Substitutions in a nanobody against a Chromobacterium DNA transposition protein

The target was a DNA transposition protein from Chromobacterium.

Target sequence: MTVANIAPALPETMRLVAELIGLPRTLQLVQALGGTTLPISKNQSKAGQLRFAALVEVIGEDAAASLTHHFGGDILYVPRCSQALRLARNQQLLSDFDQLLDQGLGANEAVSVLAIRFQLSDRMVWRVLKTPSQDLH

Starting nanobody, numbered sequentially rather than by an antibody scheme: QVQLQESGGGLVQPGGSLRLSCAASGDVFSIQSMGWYRQSPGKQRELVATINNNGNAGHVYSVKGRFTISRENAKNAWYLQMNSLKPEDTGVYYCHASRLFFEPSWGQGTQVTVSS

Predicted complex (target, then binder):
Amino acid sequence: MTVANIAPALPETMRLVAELIGLPRTLQLVQALGGTTLPISKNQSKAGQLRFAALVEVIGEDAAASLTHHFGGDILYVPRCSQALRLARNQQLLSDFDQLLDQGLGANEAVSVLAIRFQLSDRMVWRVLKTPSQDLH
Amino acid sequence: QVQLQESGGGLVQPGGSLRLSCAASGDVFSIQSMGWYRQSPGKQRELVATINNNGNAGHVYSVKGRFTISRENAKNAWYLQMNSLKPEDTGVYYCHASRLFFEPSWGQGTQVTVSS
Repeated sequence: MTVANIAPALPETMRLVAELIGLPRTLQLVQALGGTTLPISKNQSKAGQLRFAALVEVIGEDAAASLTHHFGGDILYVPRCSQALRLARNQQLLSDFDQLLDQGLGANEAVSVLAIRFQLSDRMVWRVLKTPSQDLH
Repeated sequence: QVQLQESGGGLVQPGGSLRLSCAASGDVFSIQSMGWYRQSPGKQRELVATINNNGNAGHVYSVKGRFTISRENAKNAWYLQMNSLKPEDTGVYYCHASRLFFEPSWGQGTQVTVSS
């Protein structure tokens, strides 16, 4: 996954989050919670501890701890980052396709595997593979 | 950050059956889909079957009708039921977790030997 191609598609606040916890964990956060507000507690109350545990399930303990350290006591808006998510997905799909062909699968069989893996239709997988632009539906 | 543990391999006669299990722990929410790969001596590792989080499964042509991948969400566990085993199915079988935005995770492998 190429950070240079995906990070510019993130809003500024998510680019700052990516500097703290890394791009993969930031993408997990926006995929799970995009379009919501996220109260970052200092883990002092029972409610704060429950919110921290829920965050750990999304981005892992180390990333959740970093956000808590930096943003504790604040509310973080998590924007929808549909373009960044689509770019990241499509780049991984292209890489996976090449690997499946290297393993000896034919193109149609590889597309069927990728459709299952990425939960897309075969037609959509072909569209991603044949389109130079990563800006698809 | 995802740990995968295979079990269920062994020695079996041609025509026999085995059921492989893969248990996942750690960052299991990052798993996008699971697969089974195998590696025969002197060959590269090859995909056998894959299944996504919705339970949709696919199998490569050489095992279709004989092998079935399945999952058990509540246990973070995946299975490969192998029926009508042939000597060419011999190899080390690996559980593979495809992880969106991360490198995939691999288990350590379990040996399957199909021999008279």

All structures and effects on binding were computed with a model, and none was measured.

The first variant combined Gly58→Ser in CDR2 with Ser98→Glu in CDR3 and ranked far lower than the starting design, which remained the parent. Glu98 kept the serine's packing against target Arg117 and added a salt bridge to it, but also brought a negative charge near target Asp96. Ser58, like the glycine, only grazed the target. Binder Gln32 lost its packing, and the backbone of binder Phe101 lost a hydrogen bond to target Gln92. Repulsion and these losses may have outweighed the salt bridge, though neither substitution was tested alone.

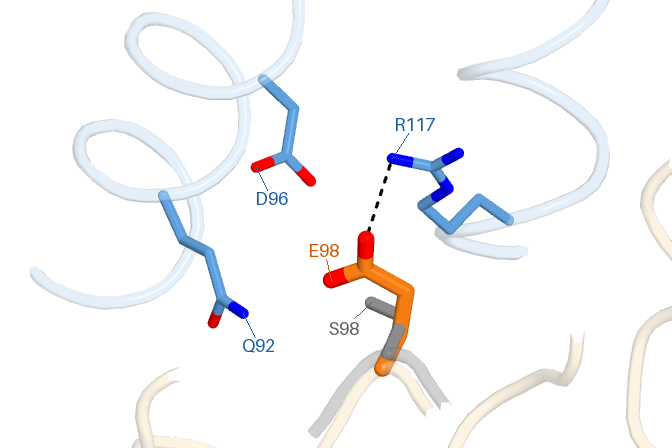
Ser98→Glu, with the old side chain in gray, the new one in orange, and target Gln92, Asp96 and Arg117 in blue. Dashes in these pictures mark polar contacts in a single prediction; the description keeps to bonds found in a majority of the models.

Ser33→Thr in CDR1 with Ile51→Val in CDR2 ranked lower than the parent. Residue 33 still rested against target Arg117, and residue 51 still only brushed target Ile116. Binder Asn52 lost its packing against target Gln119, but other contacts formed, so the interface offered no clear explanation.

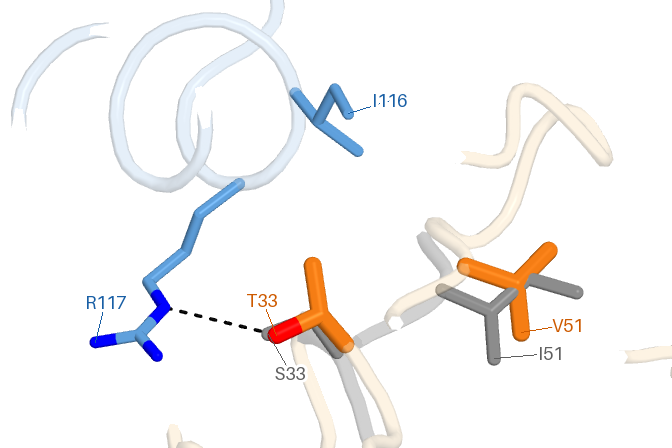
Ser33→Thr and Ile51→Val beside target Ile116 and Arg117.

Asn56→Arg in CDR2 was paired with Phe102→Leu in CDR3, and the variant ranked higher. Where the asparagine had hardly reached target Ile116, the longer arginine lay against it, hydrogen-bonded to the backbone of target Leu120 and formed a salt bridge with target Asp122. Leu102 kept the phenylalanine's contact with target Pro24 but gave up Arg25 and Gln28. Either substitution could have supplied the gain, and both were carried forward into the new parent.

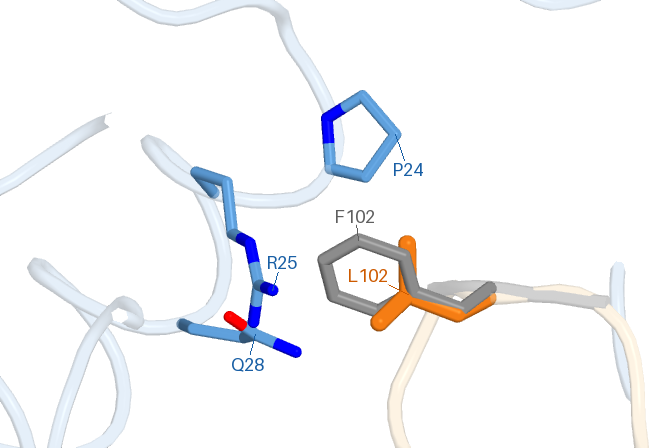
Phe102→Leu beside target Pro24, Arg25 and Gln28.

Arg56→Tyr with Gly58→Thr left the ranking about where it was. The tyrosine lost the arginine's bonds to target Leu120 and Asp122, and binder Tyr61 lost its contacts with target Glu109. Thr58, however, packed against target Val113 and Ile116, a nonpolar patch suited to its methyl group, which may have compensated. The parent was kept.

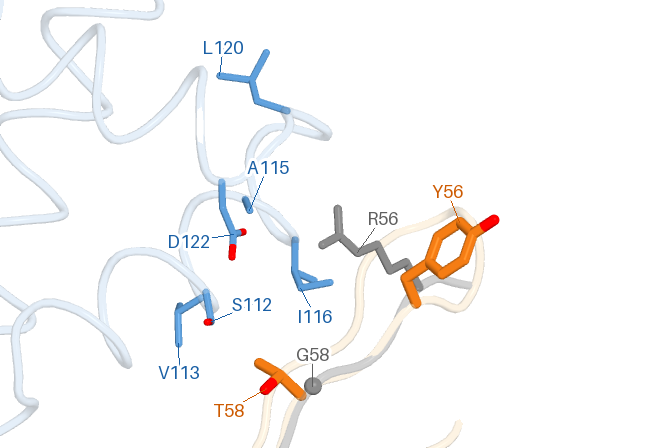
Arg56→Tyr and Gly58→Thr with target Val113, Ile116, Leu120 and Asp122.

A variant carrying Gln32→Asp and Ser33→Gly, both in CDR1, ranked lower. In the parent, Gln32 hydrogen-bonded to target Gln92 and lay against target Arg117 and Phe118, while Ser33 also met Arg117. Neither replacement held a steady contact, and binder Arg56 lost its polar bonds. Reduced coverage of Arg117, or a loop loosened by glycine, could have caused the drop.

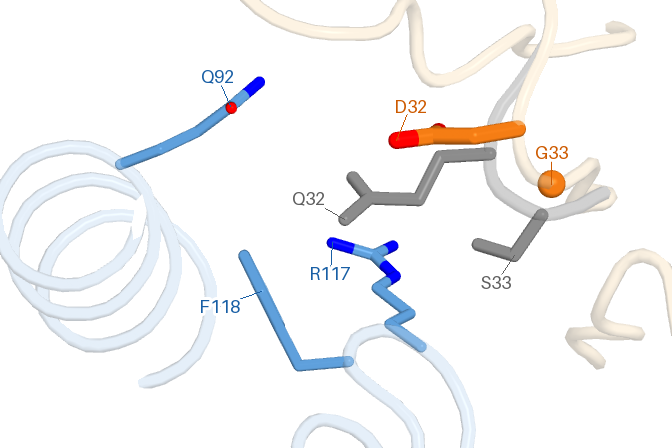
Gln32→Asp and Ser33→Gly near target Gln92, Arg117 and Phe118.

Gly58→Ala with Leu102→Met ranked about level with the parent and was not adopted. Alanine stayed at the fringe of target Ile116, as glycine had. Methionine exchanged the leucine's contact with target Pro24 for one with Arg25, apparently an even trade.

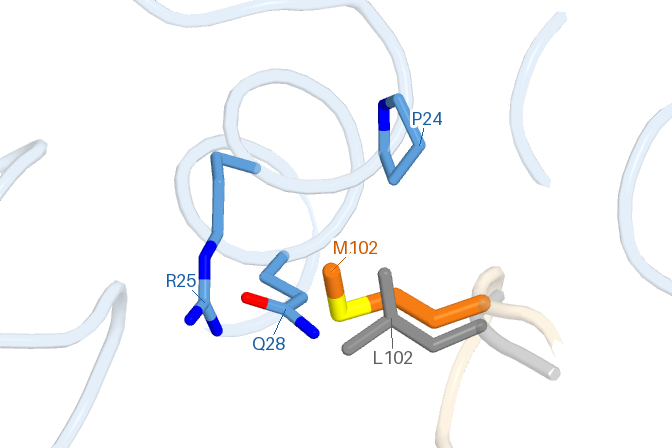
Leu102→Met beside target Pro24, Arg25 and Gln28.

With Asn52→Arg and Gly58→Ser in CDR2, the design ranked far lower. Asn52 had packed against target Ile116 and hydrogen-bonded to its backbone. Arginine spread across target Ile116, Arg117 and Gln119 without that bond, while binder Ser33 lost Arg117 and binder Thr50 lost Ile116. A long cation beside the target's own arginine plausibly disturbed a close fit. Ser58 made only glancing contact, but it had now appeared in two large drops and could not be cleared.

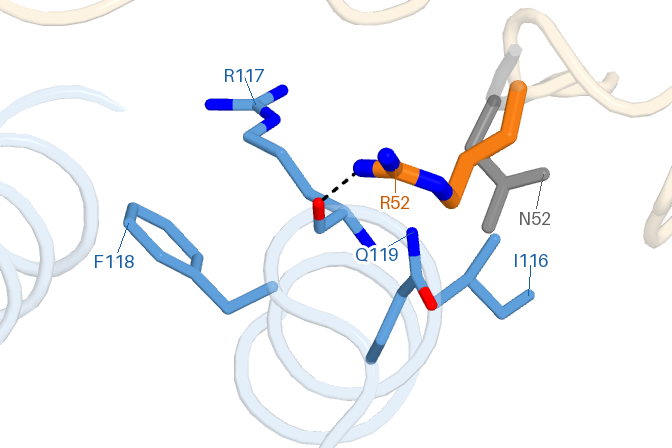
Asn52→Arg with target Ile116, Arg117, Phe118 and Gln119.

Gln32→Met and Ser98→Asp together made no appreciable difference to the rank, and the parent stayed. Methionine preserved the packing against target Arg117 and Phe118 but lacked the glutamine's hydrogen bond to target Gln92. Asp98, like the earlier glutamate, formed a salt bridge with Arg117 while sitting near target Asp96. Attraction and repulsion may have cancelled, and negative charge at position 98 seemed insufficient by itself to explain the first variant's fall.

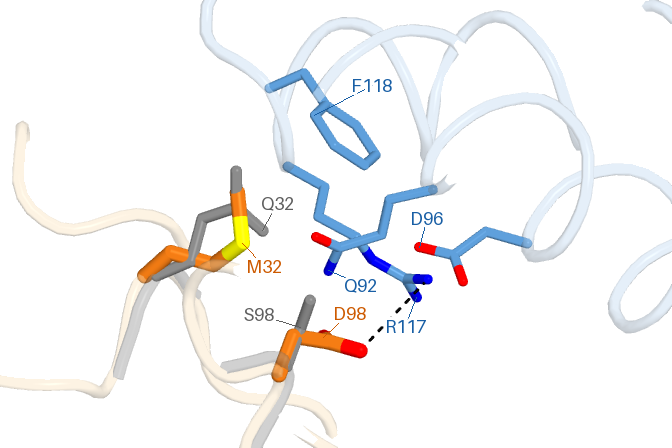
Gln32→Met and Ser98→Asp with target Gln92, Asp96, Arg117 and Phe118.

Next came Asn52→Val with Phe101→Tyr, which ranked lower. Valine packed against target Ile116 and Arg117, but its side chain could not replace the asparagine's hydrogen bond. In CDR3, Phe101 had nestled among target Pro24, Leu27, Gln28, Leu85 and Ala88. Tyrosine gained a hydrogen bond to target Gln31 but lost the Leu85 contact and the backbone bond to target Gln92. Binder Arg56 also lost its polar bonds. The missing bond at position 52, a hydroxyl in a largely nonpolar site, or both may have been responsible.

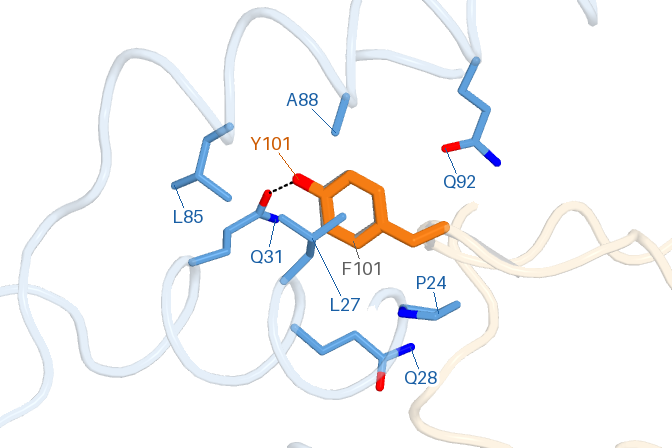
Phe101→Tyr among target Pro24, Leu27, Gln28, Gln31, Leu85, Ala88 and Gln92.

Ser30→Asp in CDR1 with Ser98→Trp in CDR3 ranked higher than the parent. Ser30 had only skimmed target Arg25 and Gln28, whereas aspartate formed a salt bridge with Arg25. Tryptophan extended the packing at position 98 from target Arg117 to Phe118 and hydrogen-bonded to target Asp96. The indole seemed well matched here, offering a broad face to the arginine and phenylalanine and a donor to the acid. The two contributions were not separated, and both substitutions entered the parent.

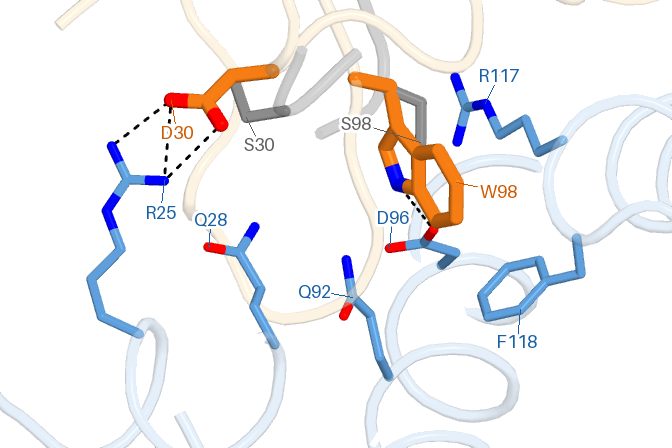
Ser98→Trp and Ser30→Asp with target Arg25, Gln28, Asp96, Arg117 and Phe118.

Combining Ser33→Thr with Asn54→Gly gave an essentially unchanged rank. Thr33 kept the serine's packing against target Arg117 and added a hydrogen bond to its backbone, while glycine removed the CDR2 hydrogen bond from Asn54 to target Gln119. Gain and loss may have balanced. Neither substitution was retained.

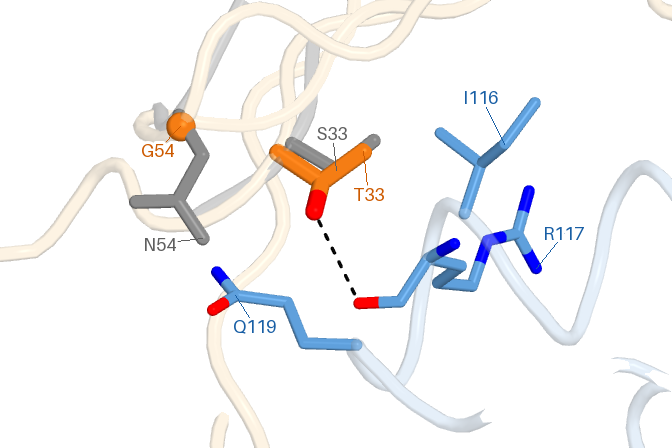
Ser33→Thr and Asn54→Gly beside target Ile116, Arg117 and Gln119.

Gln32→Asn, made alone, ranked higher and became part of the parent. By this stage Gln32 only grazed target Gln119, and the shorter asparagine had no lasting target contact. Nearby, binder Asp30 gained a hydrogen bond to target Gln28. The benefit therefore appeared indirect, perhaps arising from how CDR1 settled.

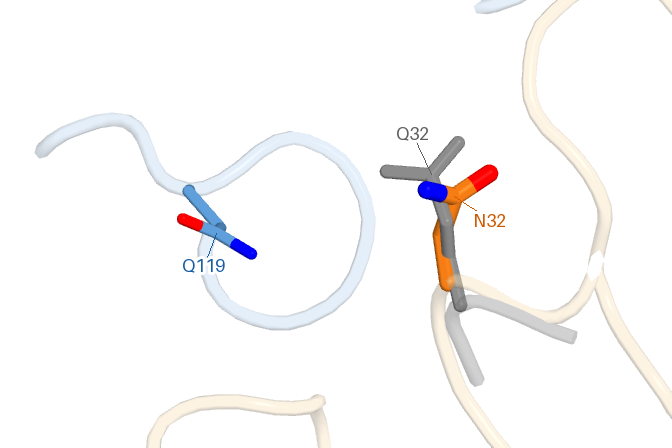
Gln32→Asn near target Gln119.

The variant with Ser33→Arg and Leu102→Tyr ranked far lower. It could not be placed reliably on the target, so no new contacts could be read. In the parent, Ser33 lay against target Arg117 and Leu102 against target Pro24. Crowding and charge repulsion at position 33 were a plausible cause, but the tyrosine could also have contributed.

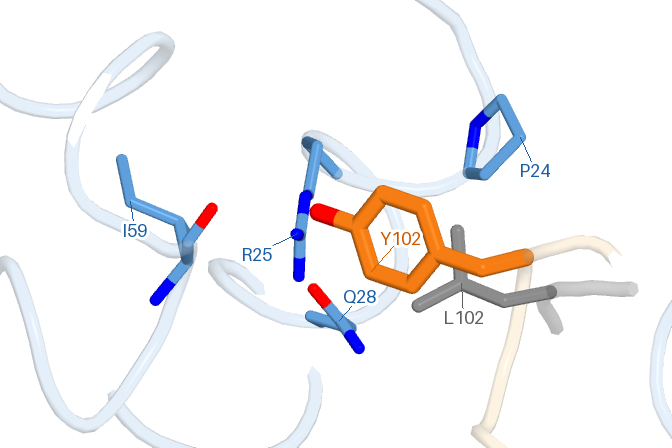
Leu102→Tyr, with the variant laid onto the parent's pose, near target Pro24, Arg25, Gln28 and Ile59.

Gly58→Asn with Leu100→Met ranked about the same as the parent, which was kept. Asn58 lightly touched target Glu109, Ser112 and Val113 as well as Ile116, without settling against any of them. In CDR3, methionine packed against target Phe118 as leucine had, consistent with one nonpolar side chain standing in for another.

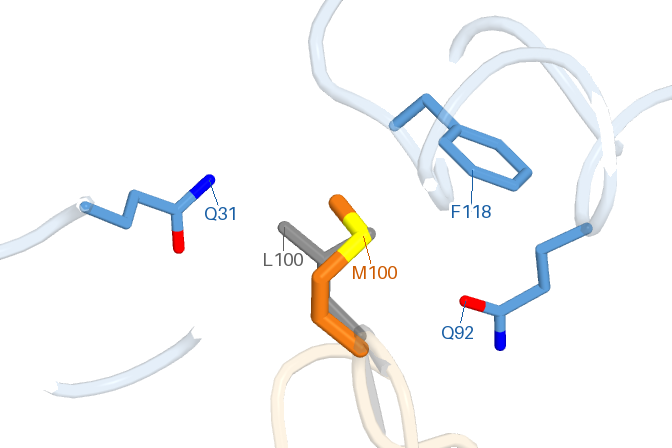
Leu100→Met with target Gln31, Gln92 and Phe118.

Introducing Asp30→His and Leu100→Tyr lowered the rank. Histidine gave up the salt bridge to target Arg25 and the hydrogen bond to target Gln28, bonding instead to the backbone of target Glu57 and Val58. Tyr100 stayed against target Phe118 and added a hydrogen bond to its backbone. Loss of the charge pair was the more evident explanation, although a cost from the bulkier tyrosine was not excluded.

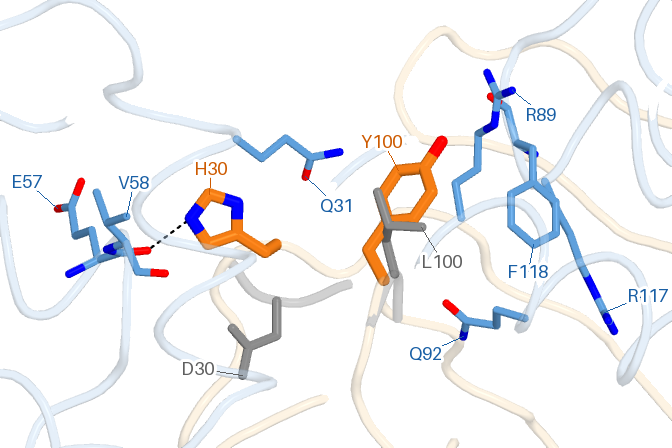
Leu100→Tyr and Asp30→His with target Gln31, Glu57, Val58, Gln92 and Phe118.

Arg56→Gln, made alone, ranked roughly level with the parent and was not adopted. Glutamine lost the salt bridge to target Asp122 and scarcely reached target Ile116, and binder Thr50 lost its packing against target Val113. The salt bridge thus seemed to add little in this background. The earlier gain from Asn56→Arg with Phe102→Leu could not simply be assigned to it.

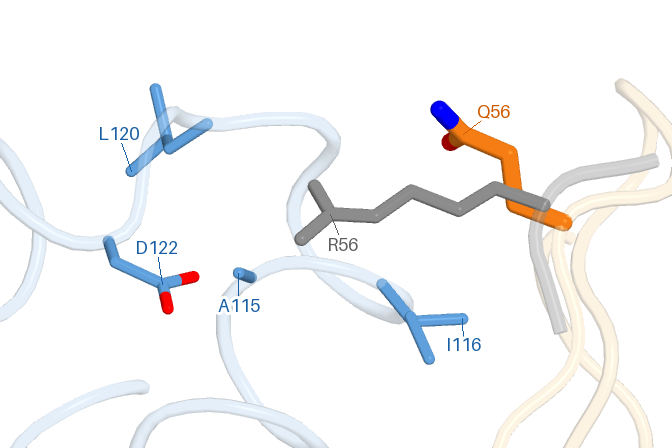
Arg56→Gln near target Ala115, Ile116, Leu120 and Asp122.

The best design carried Ser30→Asp, Gln32→Asn, Asn56→Arg, Ser98→Trp and Phe102→Leu. It ranked far higher than the start, and its interface was predicted with confidence.

Final sequence: QVQLQESGGGLVQPGGSLRLSCAASGDVFDINSMGWYRQSPGKQRELVATINNNGRAGHVYSVKGRFTISRENAKNAWYLQMNSLKPEDTGVYYCHAWRLFLEPSWGQGTQVTVSS

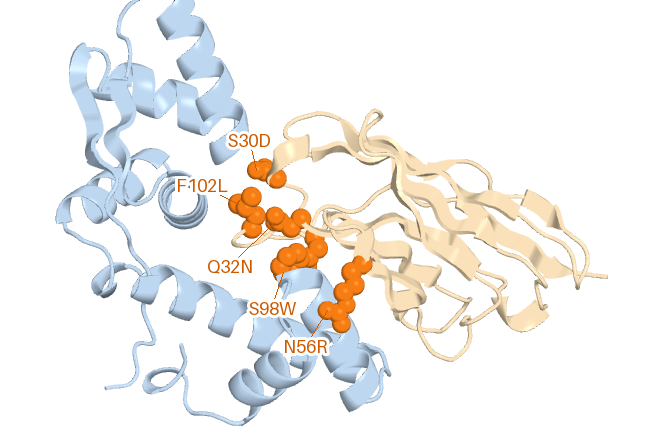
The final complex, with the target in pale blue, the binder in pale orange and the side chains that differ from the start as orange spheres.

The predictions favored a binder that fitted closely around target Ile116, Arg117 and Phe118. On the nanobody this meant a compact hydrogen-bonding Asn52, a small serine or threonine at 33, leucine or methionine at 100, and Trp98, which combined aromatic packing with a bond to target Asp96. Binder Leu47 and Thr50 covered the adjoining nonpolar surface, and framework Tyr37, Gln44 and Tyr61 added hydrogen bonds. Toward the target's N-terminal helices, the favored design set its Phe101 against target Leu27, Leu85 and Ala88, its Leu102 against target Pro24, and its acidic Asp27 and Asp30 against target Arg25. Asparagine at binder position 32 was the only gain shown in isolation, while position 56 accepted several side chains.

The predictions disfavored variants with arginine at binder position 33 or 52, next to target Arg117, and those that removed the Asn52 hydrogen bond, the Asp30 salt bridge or the packing at 33. Variants with an acid at 98, near target Asp96, brought no gain, and those with Ser58 or Tyr101 ranked lower. Each of these cautions came from paired substitutions, so the part played by any one residue remained an inference.